Side-chain changes at a nanobody interface with an L-PSP family protein

The target, an endoribonuclease L-PSP family protein from Betaproteobacteria, presents a site where aromatic and aliphatic groups lie among lysines and arginines. A binder must therefore cover nonpolar surface while accommodating positive charge beside it. All structures and binding effects here are model predictions, untested by any assay.

Target sequence: MDILLPPGWVRPRGYSNGVAASGRTVCVSGMIGWDGQGKFHTADFAGQVRQALLNVVAVLAEADARPEHIVRMTWYVLDKKEYVAAYKQIGAAYRDIIGSHFPAMTAVQVAGLIEDEARVEIEVTAIVPG

Starting nanobody: QVQLVESGGGLVQPGGSLRLSCAASRSNIKDLDFGWYRQAPGKERESVASHYGDDVTTYADSVKGRFTISRDNAKNTVYLQMNSLKPEDTAVYYCTTEGFFGEPDSWGQGTQVTVSS

Numbering runs sequentially along each chain, without an antibody scheme. Mutations are always in the binder, and the residues they contact are the target's. The binder's CDR2 lies against the target helix bearing K81, V84 and A85, while CDR3 reaches further along that helix and to the loop at R13 and G14. Each trial is compared with the parent sequence, the best design up to that point.

Trial 1, D55S/F101I/D105A, replaces aspartates paired with target K81 and R13, and a phenylalanine nestled among W75, Y83, Y87, I90, G91 and Y94. Predicted affinity decreases sharply, and the mutations are dropped. The variant cannot be placed reliably, perhaps because charge pairing and ring burial are removed together.

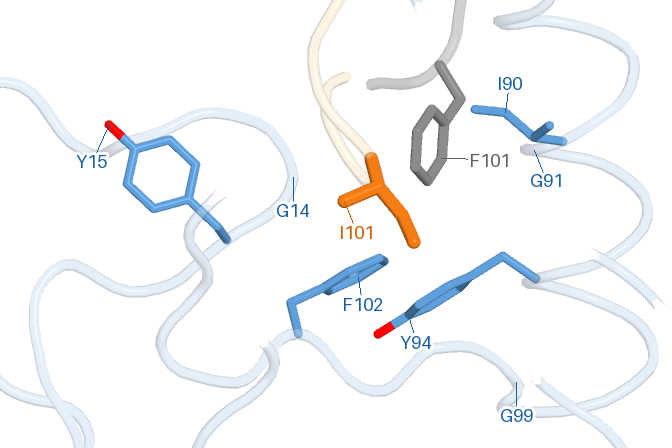
F101I, with the variant laid onto the earlier pose near target I90, G91 and Y94 (old side chain gray, new orange, target blue). Here and below, any dashes link polar atoms that lie close in one sampled model; the text follows the consensus of the predictions, so the two can differ.

Trial 2 is V56E/E98Q/F100M. V56 rests against target K81, V84 and A85, E98 forms a salt bridge with K88, and F100 contacts G14, Y94 and F102. A large decrease in predicted affinity leaves the parent sequence in place. The binding geometry becomes uncertain; a carboxylate on a nonpolar patch and the uncharged partner for K88 are both plausible causes.

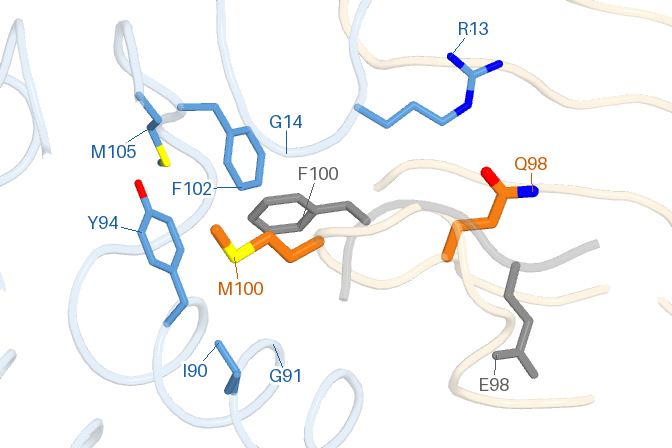
F100M and E98Q, with target R13, G14, Y94, F102 and M105.

Trial 3, D54L/F100M, pairs the same methionine with a change at D54, which has no lasting contact. Predicted affinity increases, and this becomes the parent sequence. L54 lies along target K80 and K81, and M100 meets G14 and M105, while binder D55 loses its salt bridge to K81. Leucine probably suits the hydrocarbon stems of the lysines, though neither mutation is isolated. Methionine alone is unlikely to explain trial 2.

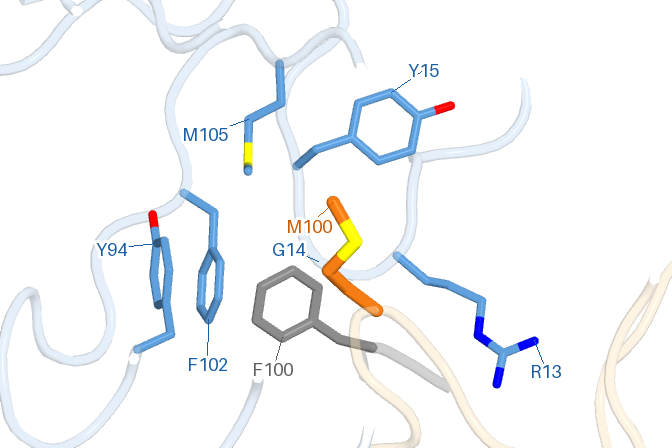
F100M, with target G14, Y15, F102 and M105.

In trial 4, I29V/K30R/M100L alters two CDR1 residues that do not engage the target, and the methionine touching G14 and M105. Predicted affinity is essentially unchanged, so none is kept. L100 retains those contacts, adds target F102 and makes a backbone hydrogen bond with R13. The position seems to accept either aliphatic side chain.

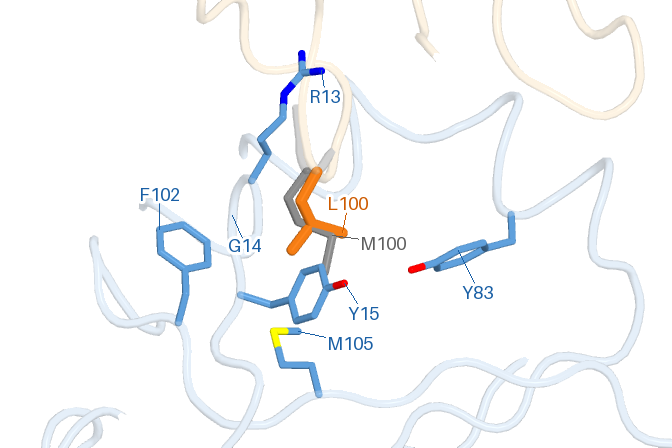
M100L, with target R13, G14, F102 and M105.

Trial 5, E103S/D105E, changes the acids paired with target R95 and R13, respectively. The parent sequence stays, as predicted affinity holds about level. E105 still pairs with R13, whereas S103 makes no persistent contact, suggesting that the R95 salt bridge contributes little.

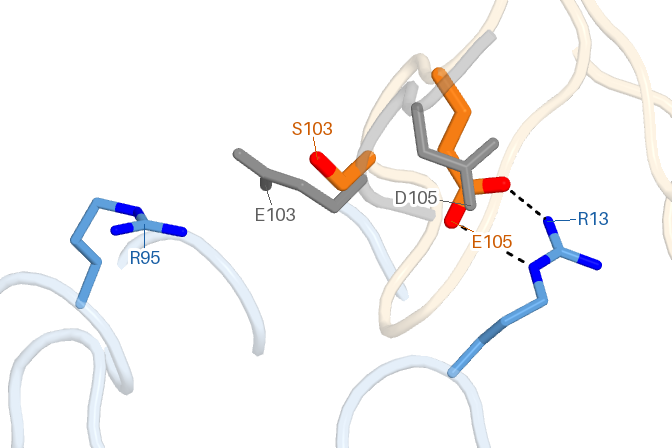
D105E and E103S, with target R13 and R95.

Trial 6 introduces F101Y/G102L. F101 occupies the pocket between target W75 and Y94, and the backbone of G102 hydrogen-bonds to K88. Predicted affinity decreases, and the pair is set aside. Y101 shifts toward G14, F102 and M105, binder M100 moves to Y87 and I90, and L102 meets R13 while the bond to K88 disappears. Either the added hydroxyl or the bulk replacing glycine could displace the loop.

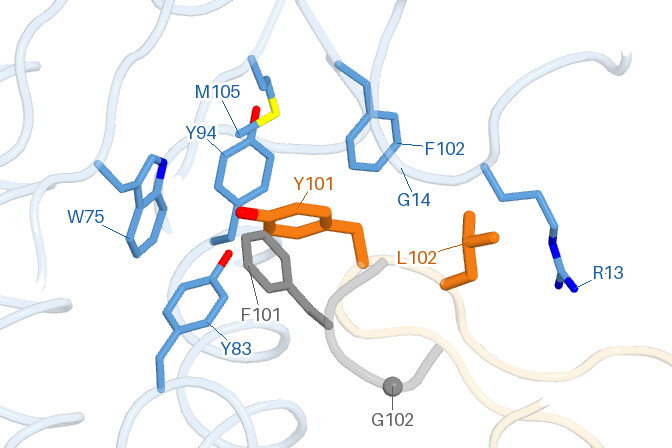
F101Y and G102L, with target R13, G14, Y94, F102 and M105.

Trial 7, G53S/L54I, changes a glycine grazing target V84 and the leucine on K80 and K81. No clear change in predicted affinity results, and neither is retained. S53 stays off the target, while I54 covers both lysines and V84, apparently serving much as leucine does.

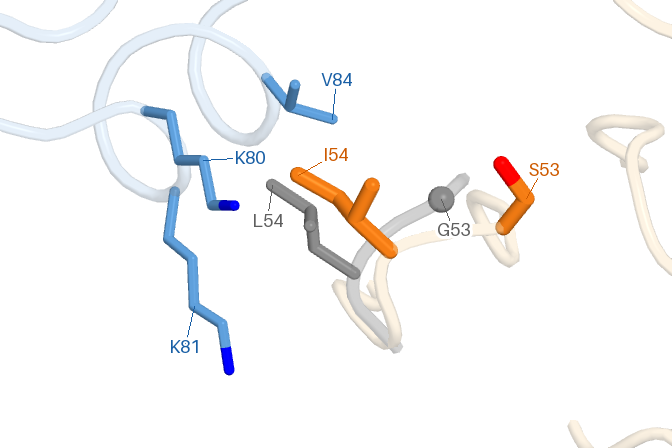
L54I and G53S, with target K80, K81 and V84.

Trial 8 is Y52L/F101I/D105Q. Y52 lies against target V84 and Y87, F101 fills its pocket, and D105 pairs with R13. Predicted affinity decreases greatly, and the variant is discarded. L52 keeps only V84, I101 reaches only Y94 and F102, and Q105 lets go of R13. New hydrogen bonds from binder S47 and S50 to K88 apparently cannot offset the lost rings and charge.

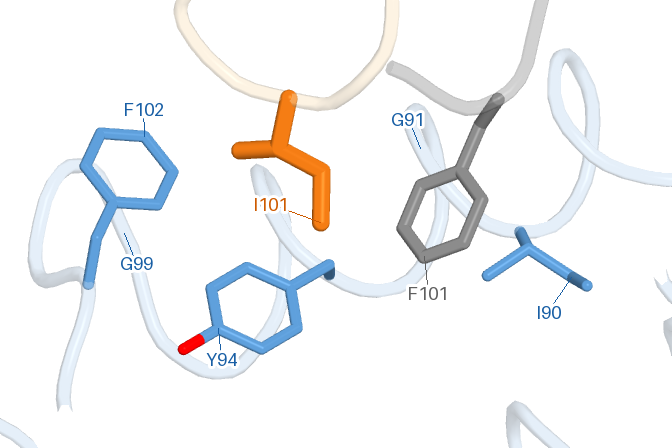
F101I, with the old binder laid onto the new pose near target I90, Y94 and F102.

In trial 9, G53K/T58V replaces the glycine near target V84 and a threonine resting on A85. An increase in predicted affinity makes this the parent sequence. K53 only brushes V84 and Y87, and V58 stays on A85, so the contacts explain little. Exchanging a hydroxyl for a methyl may better match the alanine.

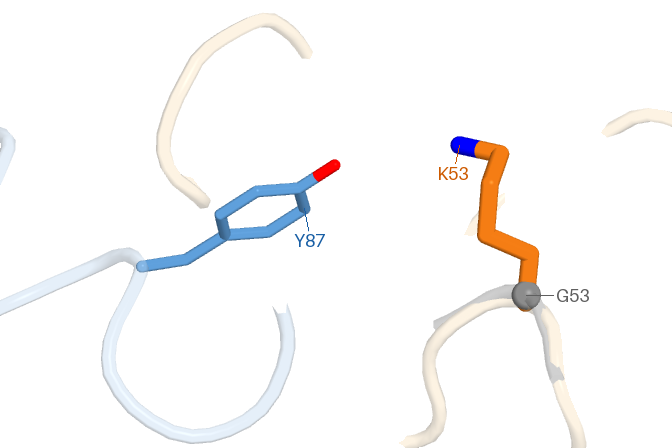
G53K, with target Y87.

Trial 10, T97K/G99A/F101W, changes two residues that skim target R13, along with the pocket phenylalanine. Predicted affinity increases, and all three are carried forward. K97 and A99 make no lasting contact. W101 touches W75, Y87, I90, G91 and Y94, takes over M105 from binder M100, and hydrogen-bonds to Y83. The indole probably fills the pocket better while offering an NH donor, although its neighbours may help shape the loop.

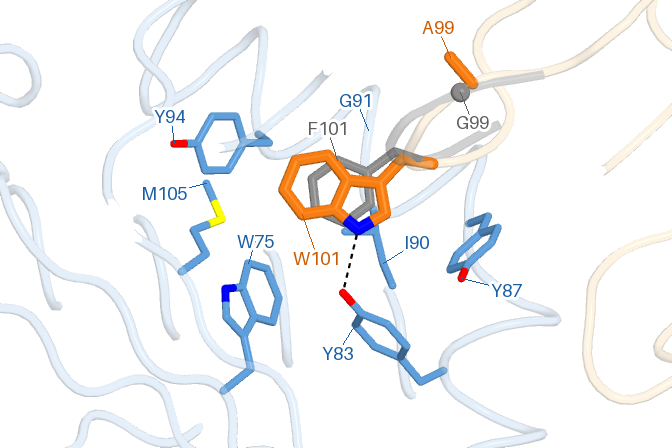
F101W and G99A, with target W75, Y83, Y87, Y94 and M105.

Trial 11, L54N/W101E, replaces the leucine on target K80 and K81 and the pocket tryptophan. The decrease in predicted affinity is large, and the parent sequence stands. N54 disengages, and E101 merely grazes Y87, K88 and G91. Binder K53 also loses the V84 contact and Y87 hydrogen bond it makes in the parent sequence. Burying a carboxylate in so nonpolar a pocket is likely costly.

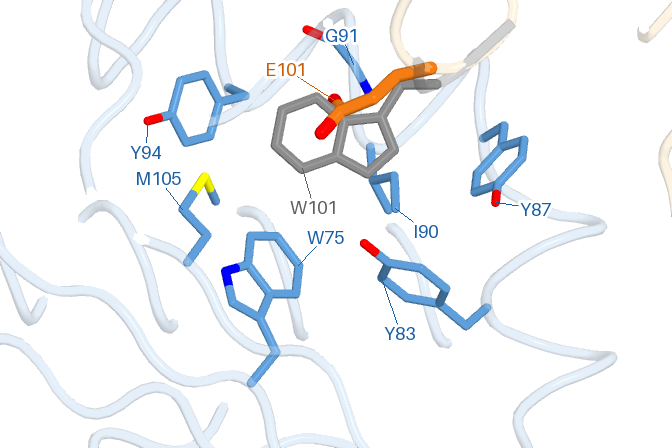
W101E, with target W75, Y83, Y87 and G91.

Trial 12 is S50T/Y52Q/W101Y. S50 lightly touches target K88, Y52 covers V84 and Y87, and W101 spans the pocket. Predicted affinity decreases steeply, so none is adopted. T50 behaves like serine, and Q52 hydrogen-bonds to the V84 backbone but gives up Y87. Y101 bonds to Y83 and R95 yet misses W75, Y94 and M105, and binder G102 releases K88. Polar bonds seem a poor substitute for the lost nonpolar coverage.

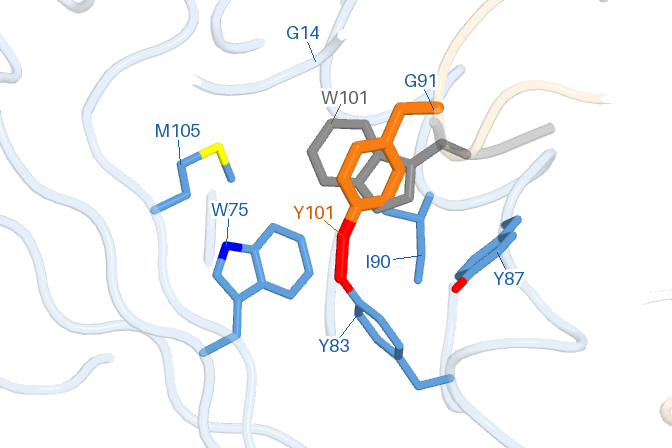
W101Y, with target W75, Y83, Y87, I90 and G91.

Trial 13, S50Q/E98M, changes the serine beside target K88 and the glutamate paired with it. Predicted affinity decreases, and both are left behind. Q50 leans on K88, M98 scarcely reaches it, and binder S47 loses contact with it. Consistent with trial 2, this lysine appears to need a counter-charge.

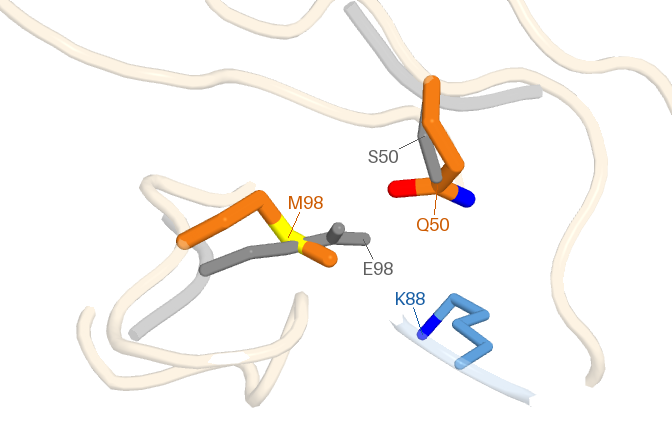
S50Q and E98M, with target K88.

Trial 14, Y52T/V56I, alters the tyrosine on target V84 and Y87 and the valine on K81, V84 and A85. The parent sequence is retained after a large decrease in predicted affinity. I56 preserves the valine's contacts, but T52 holds only V84. Binder K53 loses V84 and Y87, and L54 loses K81. Tyrosine removal is the likelier cause, since its ring may brace CDR2 against the helix.

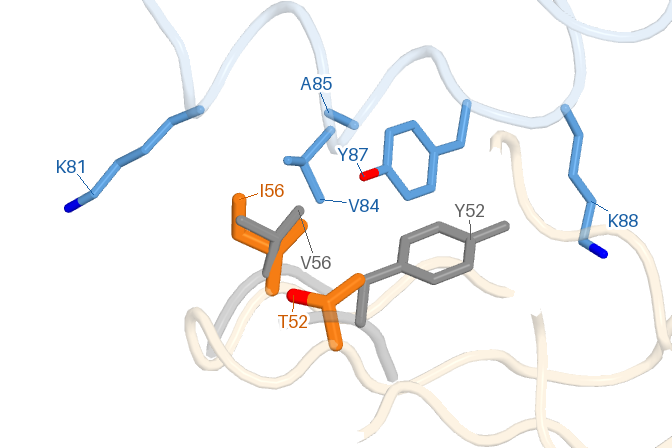
V56I and Y52T, with target K81, V84, A85 and Y87.

Trial 15, L54Y/W101Q/D105G, replaces the residues on target K80 and K81, in the pocket, and paired with R13. Predicted affinity decreases, and the variant is not kept. Y54 covers both lysines and V84, but Q101 touches only Y87 and G91, G105 leaves R13, and binder M100 leaves G14. The CDR3 losses probably dominate.

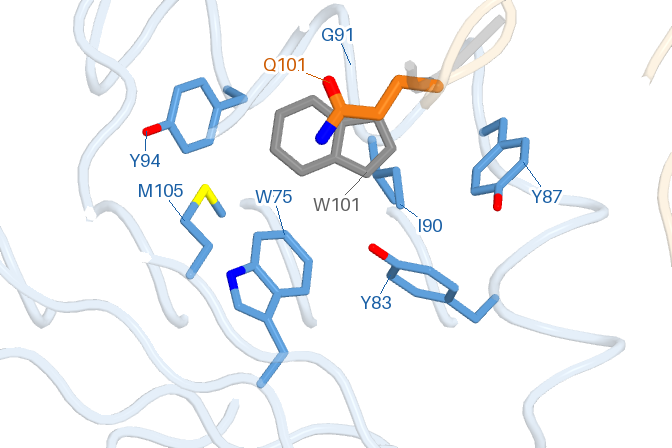
W101Q, with target W75, Y87, G91 and Y94.

The best design overall comes from trial 10 and carries G53K/D54L/T58V/T97K/G99A/F100M/F101W. Its interface is modelled with confidence, and its predicted affinity is far above that of the starting nanobody.

Final nanobody: QVQLVESGGGLVQPGGSLRLSCAASRSNIKDLDFGWYRQAPGKERESVASHYKLDVTVYADSVKGRFTISRDNAKNTVYLQMNSLKPEDTAVYYCTKEAMWGEPDSWGQGTQVTVSS

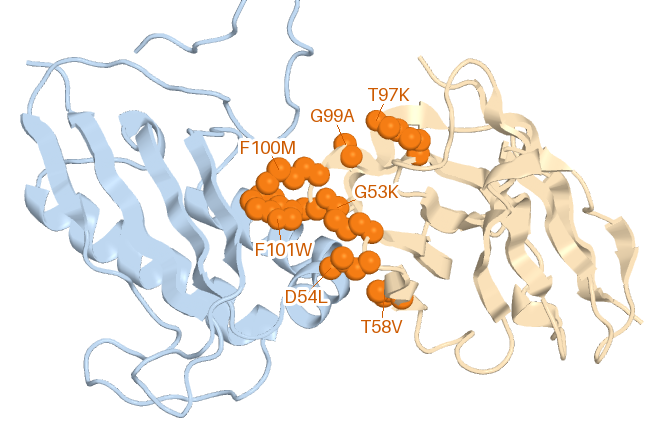
The final complex, with target pale blue, binder pale orange and side chains that differ from the start as orange spheres.

For this target, the predictions favor a large, mostly nonpolar ring at binder position 101, preferably tryptophan, between target W75, Y83, Y87 and Y94. They also favor tyrosine at 52 over target V84 and Y87, with aliphatic residues at 54, 56 and 58 along K80 to A85, and methionine or leucine at 100 beside G14. Target K88 is best served by binder E98, Y37 and the backbone of G102, and target R13 by an acid at 105. Lysine at 53 adds a contact with target Y87, while the salt bridges from binder 55 and 103 appear dispensable.

The predictions argue against replacing binder Y52, neutralizing E98, or placing isoleucine, tyrosine, glutamine or glutamate at 101. Bulk at 102 and charge at 56 are also suspect. Each of these was tried alongside other mutations, so the warnings are strongest where the pattern repeats.